# Substitutions in a minibinder against ComFB

The target is competence protein ComFB from Bacillota.

Target sequence: MKNRLYKNVMEDLVEFRFDEIQSTLDCCTCEHCRNDIIAYALNLLPQKYVVSDKGAVYSKITMVGAQHSSDIMAALTKGAEIVKKSPRH

Starting binder sequence: NLPPDSPAYIEALADLMLRALRPLRAAGFEFTVGIERDPESAREIIRILDENGLGDEFRRFARSDAEMREFFRALRLAQSDVEDWDDQ

All structures and outcomes described here are computed predictions, and none has been tested experimentally.

## R73P

R73P, in binder helix 4, gives a far poorer predicted binder than the starting design, which remains the incumbent. R73 lies against target F16 and forms a salt bridge with target E20, whereas the mutant cannot be placed reliably on ComFB. Proline removes the charge and probably also distorts the helix.

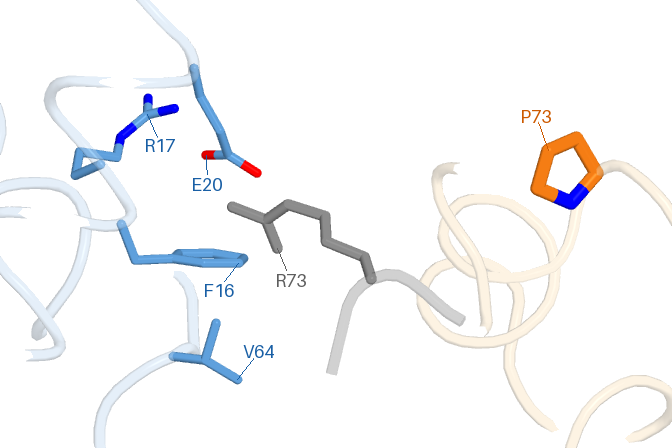
R73P is laid onto the earlier design's pose near target F16, R17, E20 and V64, with the old side chain gray, the new one orange and target residues blue. These views use one predicted model apiece and draw its polar contacts as dashes; the text goes by what most predictions agree on, which may be fewer bonds.

## L77F

L77F is expected to reduce affinity and is not kept. In helix 4, L77 nestles among target D12, L13, F16, K60 and V64, with a backbone hydrogen bond to K60. The mutant's binding mode is uncertain, suggesting that this site accommodates leucine more readily than a larger, rigid ring.

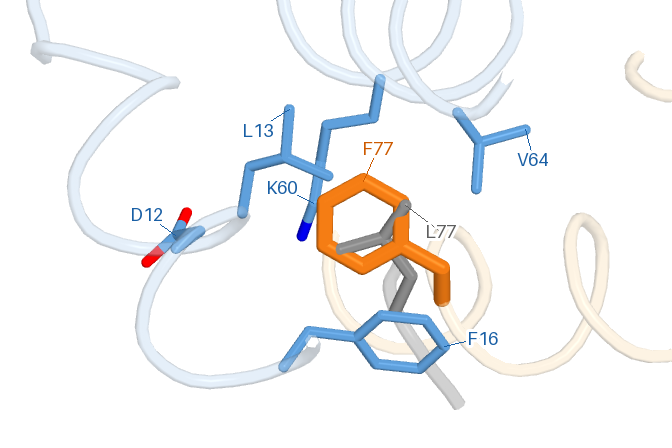
L77F is shown with target D12, L13, F16, K60 and V64.

## A66D

A66D leaves predicted affinity essentially unchanged, so the incumbent stands. Neither side chain at this helix 4 position engages the target consistently, which may explain why the charge is tolerated.

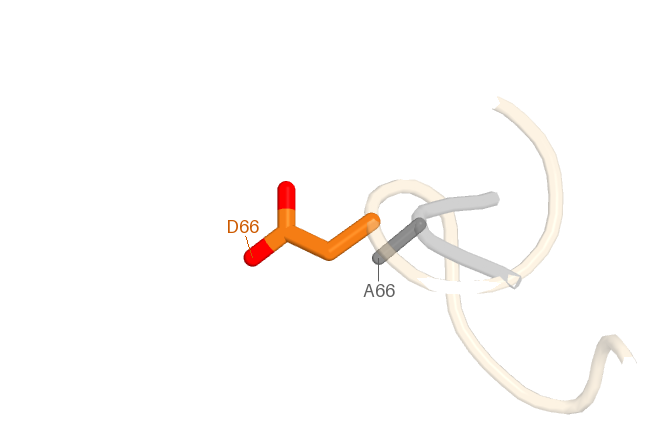
A66D is shown with no target residue close enough to draw.

## A74L

The A74L mutant is a far better predicted binder and becomes the incumbent. Alanine at this helix 4 position makes no lasting target contact, but leucine reaches target V64, which binder L77 no longer touches. In helix 1, E11 gains packing against target K54 and Y58, and A14 against target V57. The longer aliphatic side chain probably fills a hydrophobic gap and helps seat both helices.

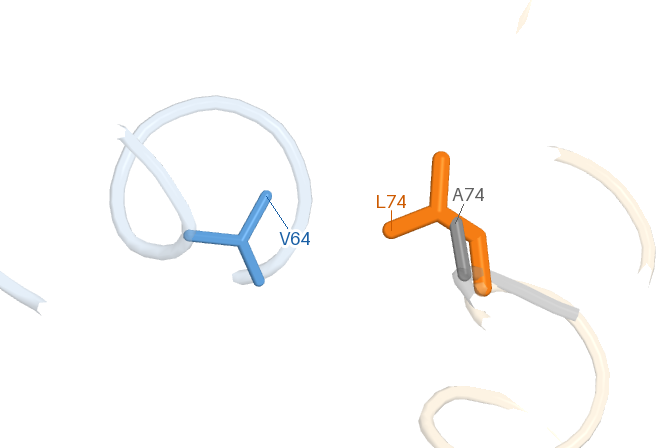
A74L is shown with target V64.

## L74H, R76I and S80D

Together, L74H, R76I and S80D in helix 4 are expected to reduce affinity sharply and are discarded. H74 touches target I61 and V64, placing a polar ring on a nonpolar patch. I76 still meets target F16 but loses the salt bridge to E20. D80 trades serine's hydrogen bonds to target D12 and K60 for a negative charge beside D12. Any of these changes could contribute.

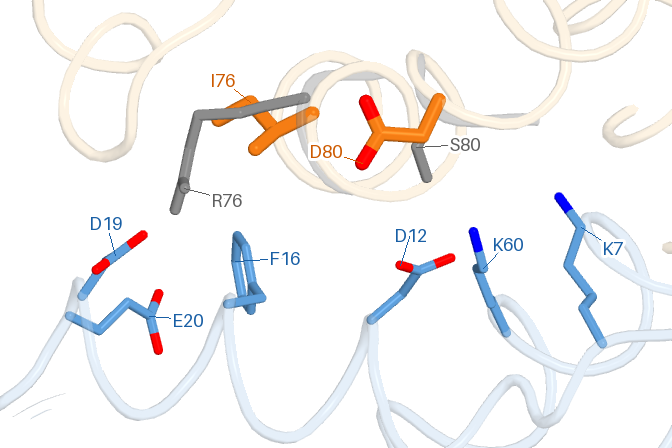
S80D and R76I are shown with target K7, D12, F16, D19, E20 and K60.

## I35M, D38N and Q79K

Combining the loop substitutions I35M and D38N with Q79K in helix 4 yields a better predicted binder, and all three are carried forward. None of these positions steadily contacts the target before or after. Elsewhere, binder E11 disengages from target K54, and binder M17 from target I61. The contacts do not explain the gain.

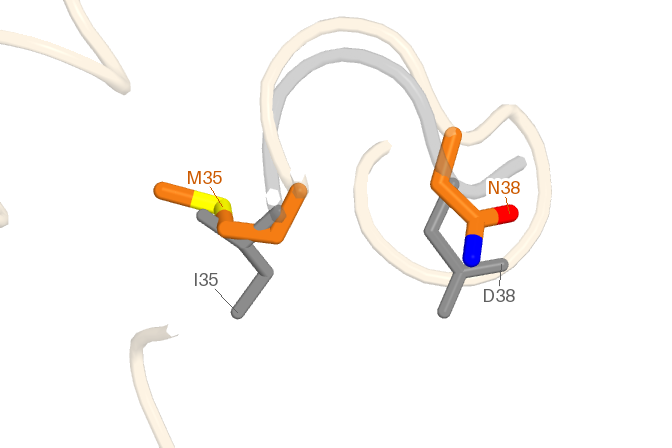
I35M and D38N are shown with no target residue near enough to draw.

## T32P

With T32P, the design is a poorer predicted binder, so threonine stays. Neither residue at this loop position holds a target contact, but neighbouring V33 loses its contact with target E20, while binder E11 regains its salt bridge to target K54. Proline may restrict the loop unfavorably, although the evidence is indirect.

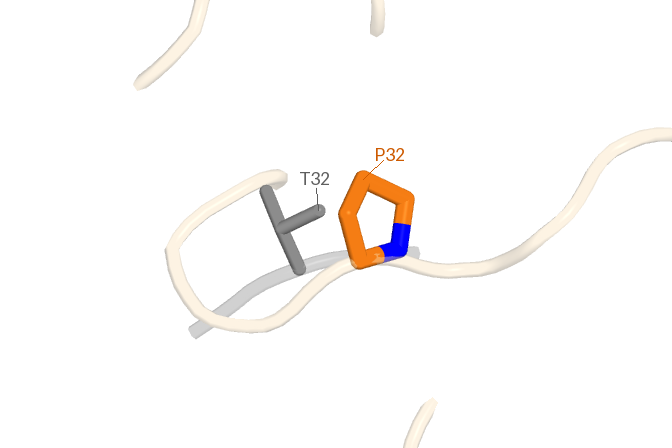
T32P is shown with no target residue within drawing range.

## P7S, D15A and D81N

The mutant carrying P7S, D15A and D81N is a poorer predicted binder and is set aside. In helix 1, positions 7 and 15 only graze target Y58 and K54, respectively, before and after. In helix 4, D81 forms salt bridges with target K7 and K60, whereas neutral N81 hydrogen-bonds to K60 and rests against target D53 and V57. Lost charge pairing is a plausible cause, but D81N is not tested alone.

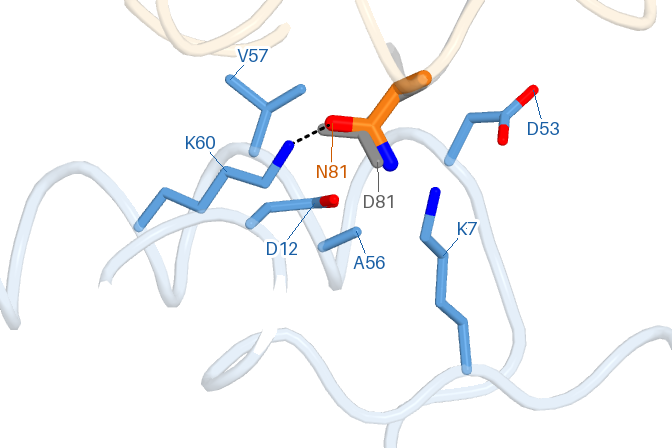
D81N is shown with target K7, D12, D53, A56, V57 and K60.

## R76E

R76E is expected to reduce affinity greatly, and the incumbent is retained. Glutamate preserves this helix 4 position's contact with target F16 but cannot pair with target E20. Binder V33 also loses target D19 and E20, and binder S80 loses its hydrogen bond to target K60. As with the mutant containing R76I, touching F16 appears insufficient without the positive charge.

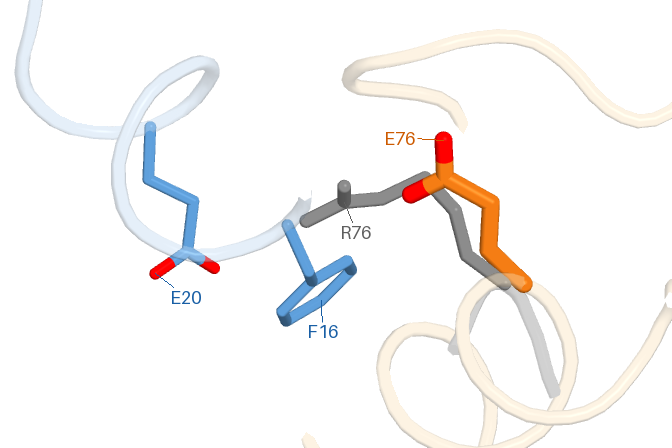
R76E is shown with target F16 and E20.

## D84F

D84F is expected to enhance affinity and joins the incumbent. Aspartate at this helix 4 position has no stable partner on the target, whereas phenylalanine lies against target loop residues R4, Y6 and K7. Binder R22 gains a salt bridge to target D53, and binder D81 gains packing against target A56 and K60. The ring probably extends the interface by covering the tyrosine and the aliphatic portions of the basic side chains.

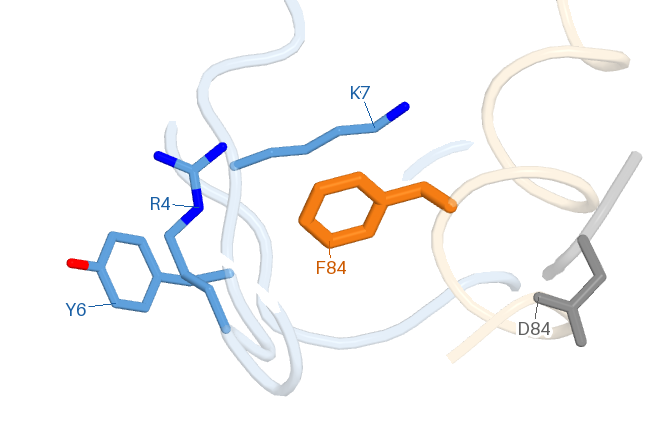
D84F is shown with target R4, Y6 and K7, with the old binder laid onto the new pose.

## R73E, W85N and Q88S

R73E, W85N and Q88S produce a far poorer predicted binder and are not adopted. E73 retains target F16 and pairs with target R17, but now sits near the like-charged E20. In helix 4, W85 spans target L5, K7, V51, S52, D53 and A56, a footprint that asparagine gives up. At the binder's terminus, S88 loses glutamine's contact with target L5. Both charge reversal and lost packing may matter.

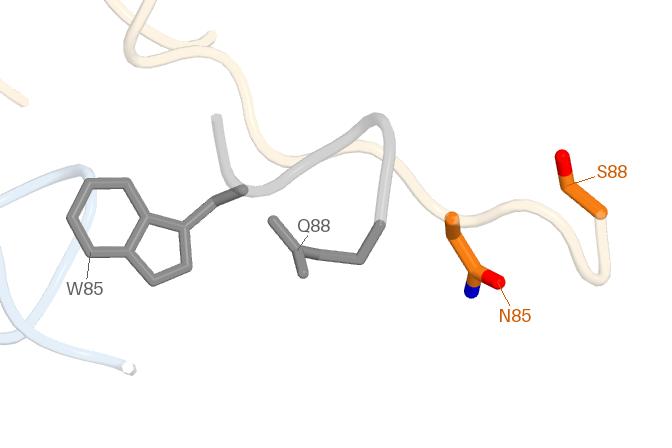
W85N and Q88S are shown with the old binder laid onto the new pose and no target residue close enough to draw.

## E11F, L18Y and R73N

The combination of E11F, L18Y and R73N is expected to reduce affinity severely, leaving the incumbent in place. In its helix 1, E11 touches target Y58 and L18 fits against target D53, K54 and V57, while R73 in helix 4 pairs with target E20. No dependable arrangement emerges for the mutant complex, so possible crowding by the new rings cannot be separated from loss of the arginine.

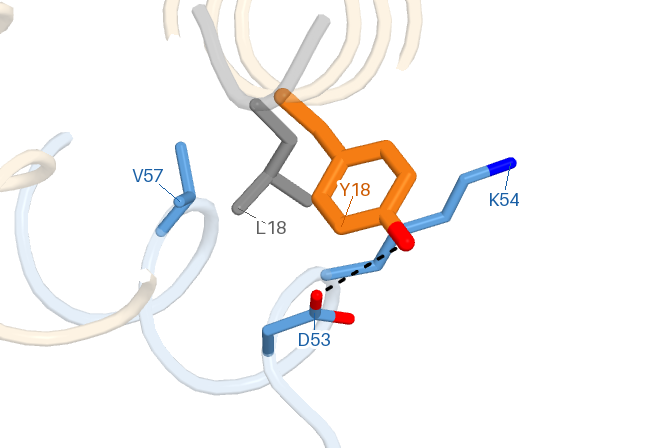
L18Y is shown with target D53, K54 and V57.

## R73I

R73I alone makes a far poorer predicted binder and is rejected. Isoleucine maintains contact with target F16, but neither position 73 nor binder R76 now forms a salt bridge with target E20. The pairing of binder R22 with target D53 also disappears. Position 73 therefore seems to need arginine's charge and reach, despite the nearby target R17.

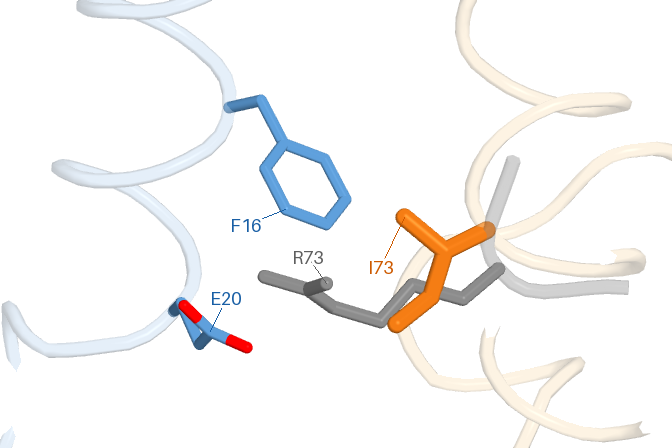
R73I is shown with target F16 and E20.

## R73Y, S80E and D81W

Introducing R73Y, S80E and D81W gives a much poorer predicted binder, and none is kept. The original helix 4 residues supply salt bridges or hydrogen bonds to target E20, D12, K7 and K60. Disrupting this polar network is a likely cause, although the mutant's position on the target is too uncertain to assign new contacts.

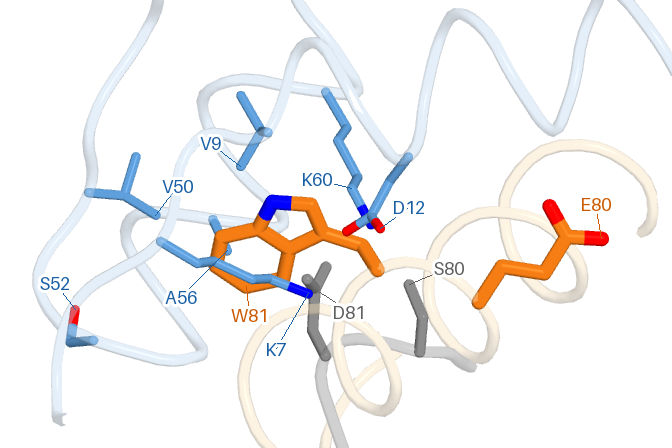
D81W and S80E are laid onto the earlier design's pose with target K7, V9, D12, V50, S52, A56 and K60.

## L18G

L18G is expected to reduce affinity, so leucine is retained. Its side chain rests on target D53, K54 and V57, and glycine keeps none of these contacts. Lost packing probably accounts for the decline, perhaps along with a less stable helix 1.

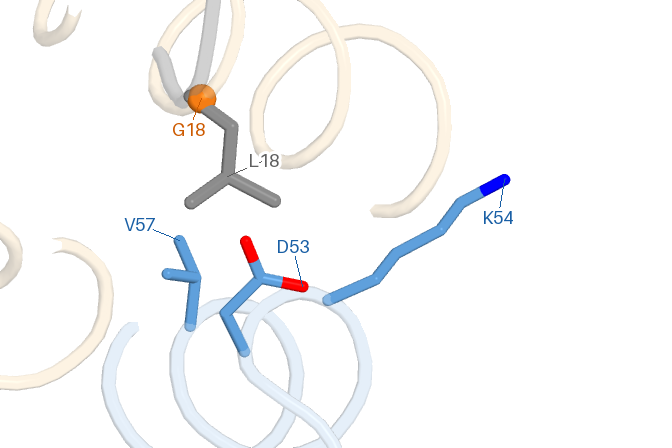
L18G is shown with target D53, K54 and V57.

## S80R, F84E and Q88N

With S80R, F84E and Q88N, the mutant is a far poorer predicted binder than the incumbent and is dropped. R80 replaces hydrogen bonds to target D12 and K60 with salt bridges to target D12 and E15. E84 pairs with target K7, but forfeits the ring's packing and approaches the negative D12. N88 no longer holds target L5. The new salt bridges apparently do not offset these losses.

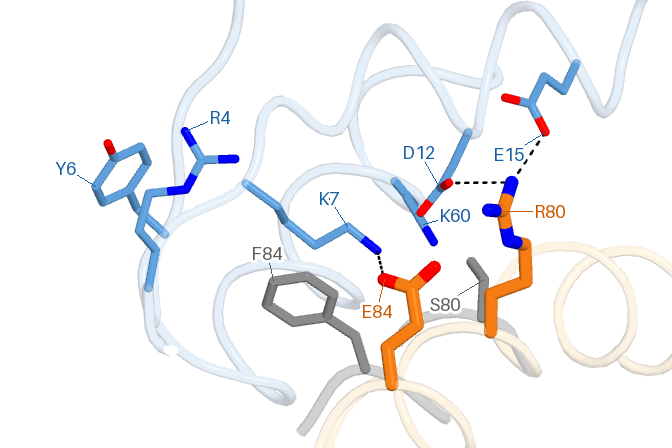
F84E and S80R are shown with target R4, Y6, K7, D12, E15 and K60.

## The design with I35M, D38N, A74L, Q79K and D84F

The best design overall carries these five substitutions. It is a far better predicted binder than the starting design, and its interface is modelled with confidence.

Final binder sequence: NLPPDSPAYIEALADLMLRALRPLRAAGFEFTVGMERNPESAREIIRILDENGLGDEFRRFARSDAEMREFFRLLRLAKSDVEFWDDQ

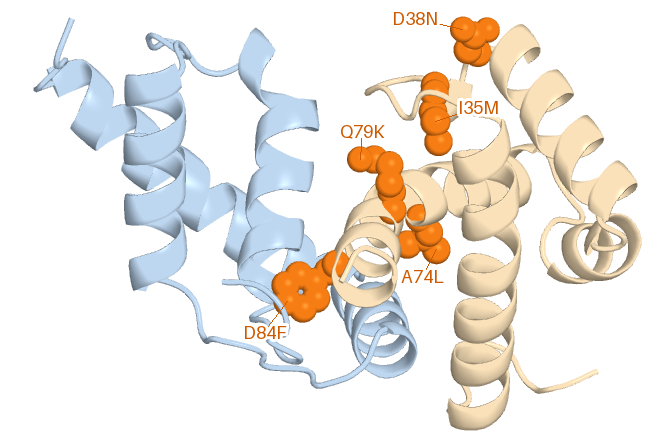
The whole final complex is shown with the target pale blue, the binder pale orange and side chains that differ from the start as orange spheres.

The predictions favor a binder that engages ComFB mainly through helices 1 and 4. In helix 1, nonpolar I10, L13, A14, M17 and L18 cover the surface around target V57, Y58 and I61. In helix 4, leucine is favored at 74, against target V64, and at 77, against target L13, F16 and K60. Aromatic F84 and W85 extend the packing onto the target's N-terminal loop.

Around this core, the predictions favor arginines at binder positions 73 and 76 facing target E20. Serine at 80, bonded to target D12 and K60, and aspartate at 81, paired with target K7 and K60, also appear preferred, although support for these and for W85 comes from combined substitutions. The changes to avoid are removing either arginine's positive charge, placing proline at 32 or 73, enlarging L77 to phenylalanine, and stripping hydrophobic bulk from positions 18, 84 or 85.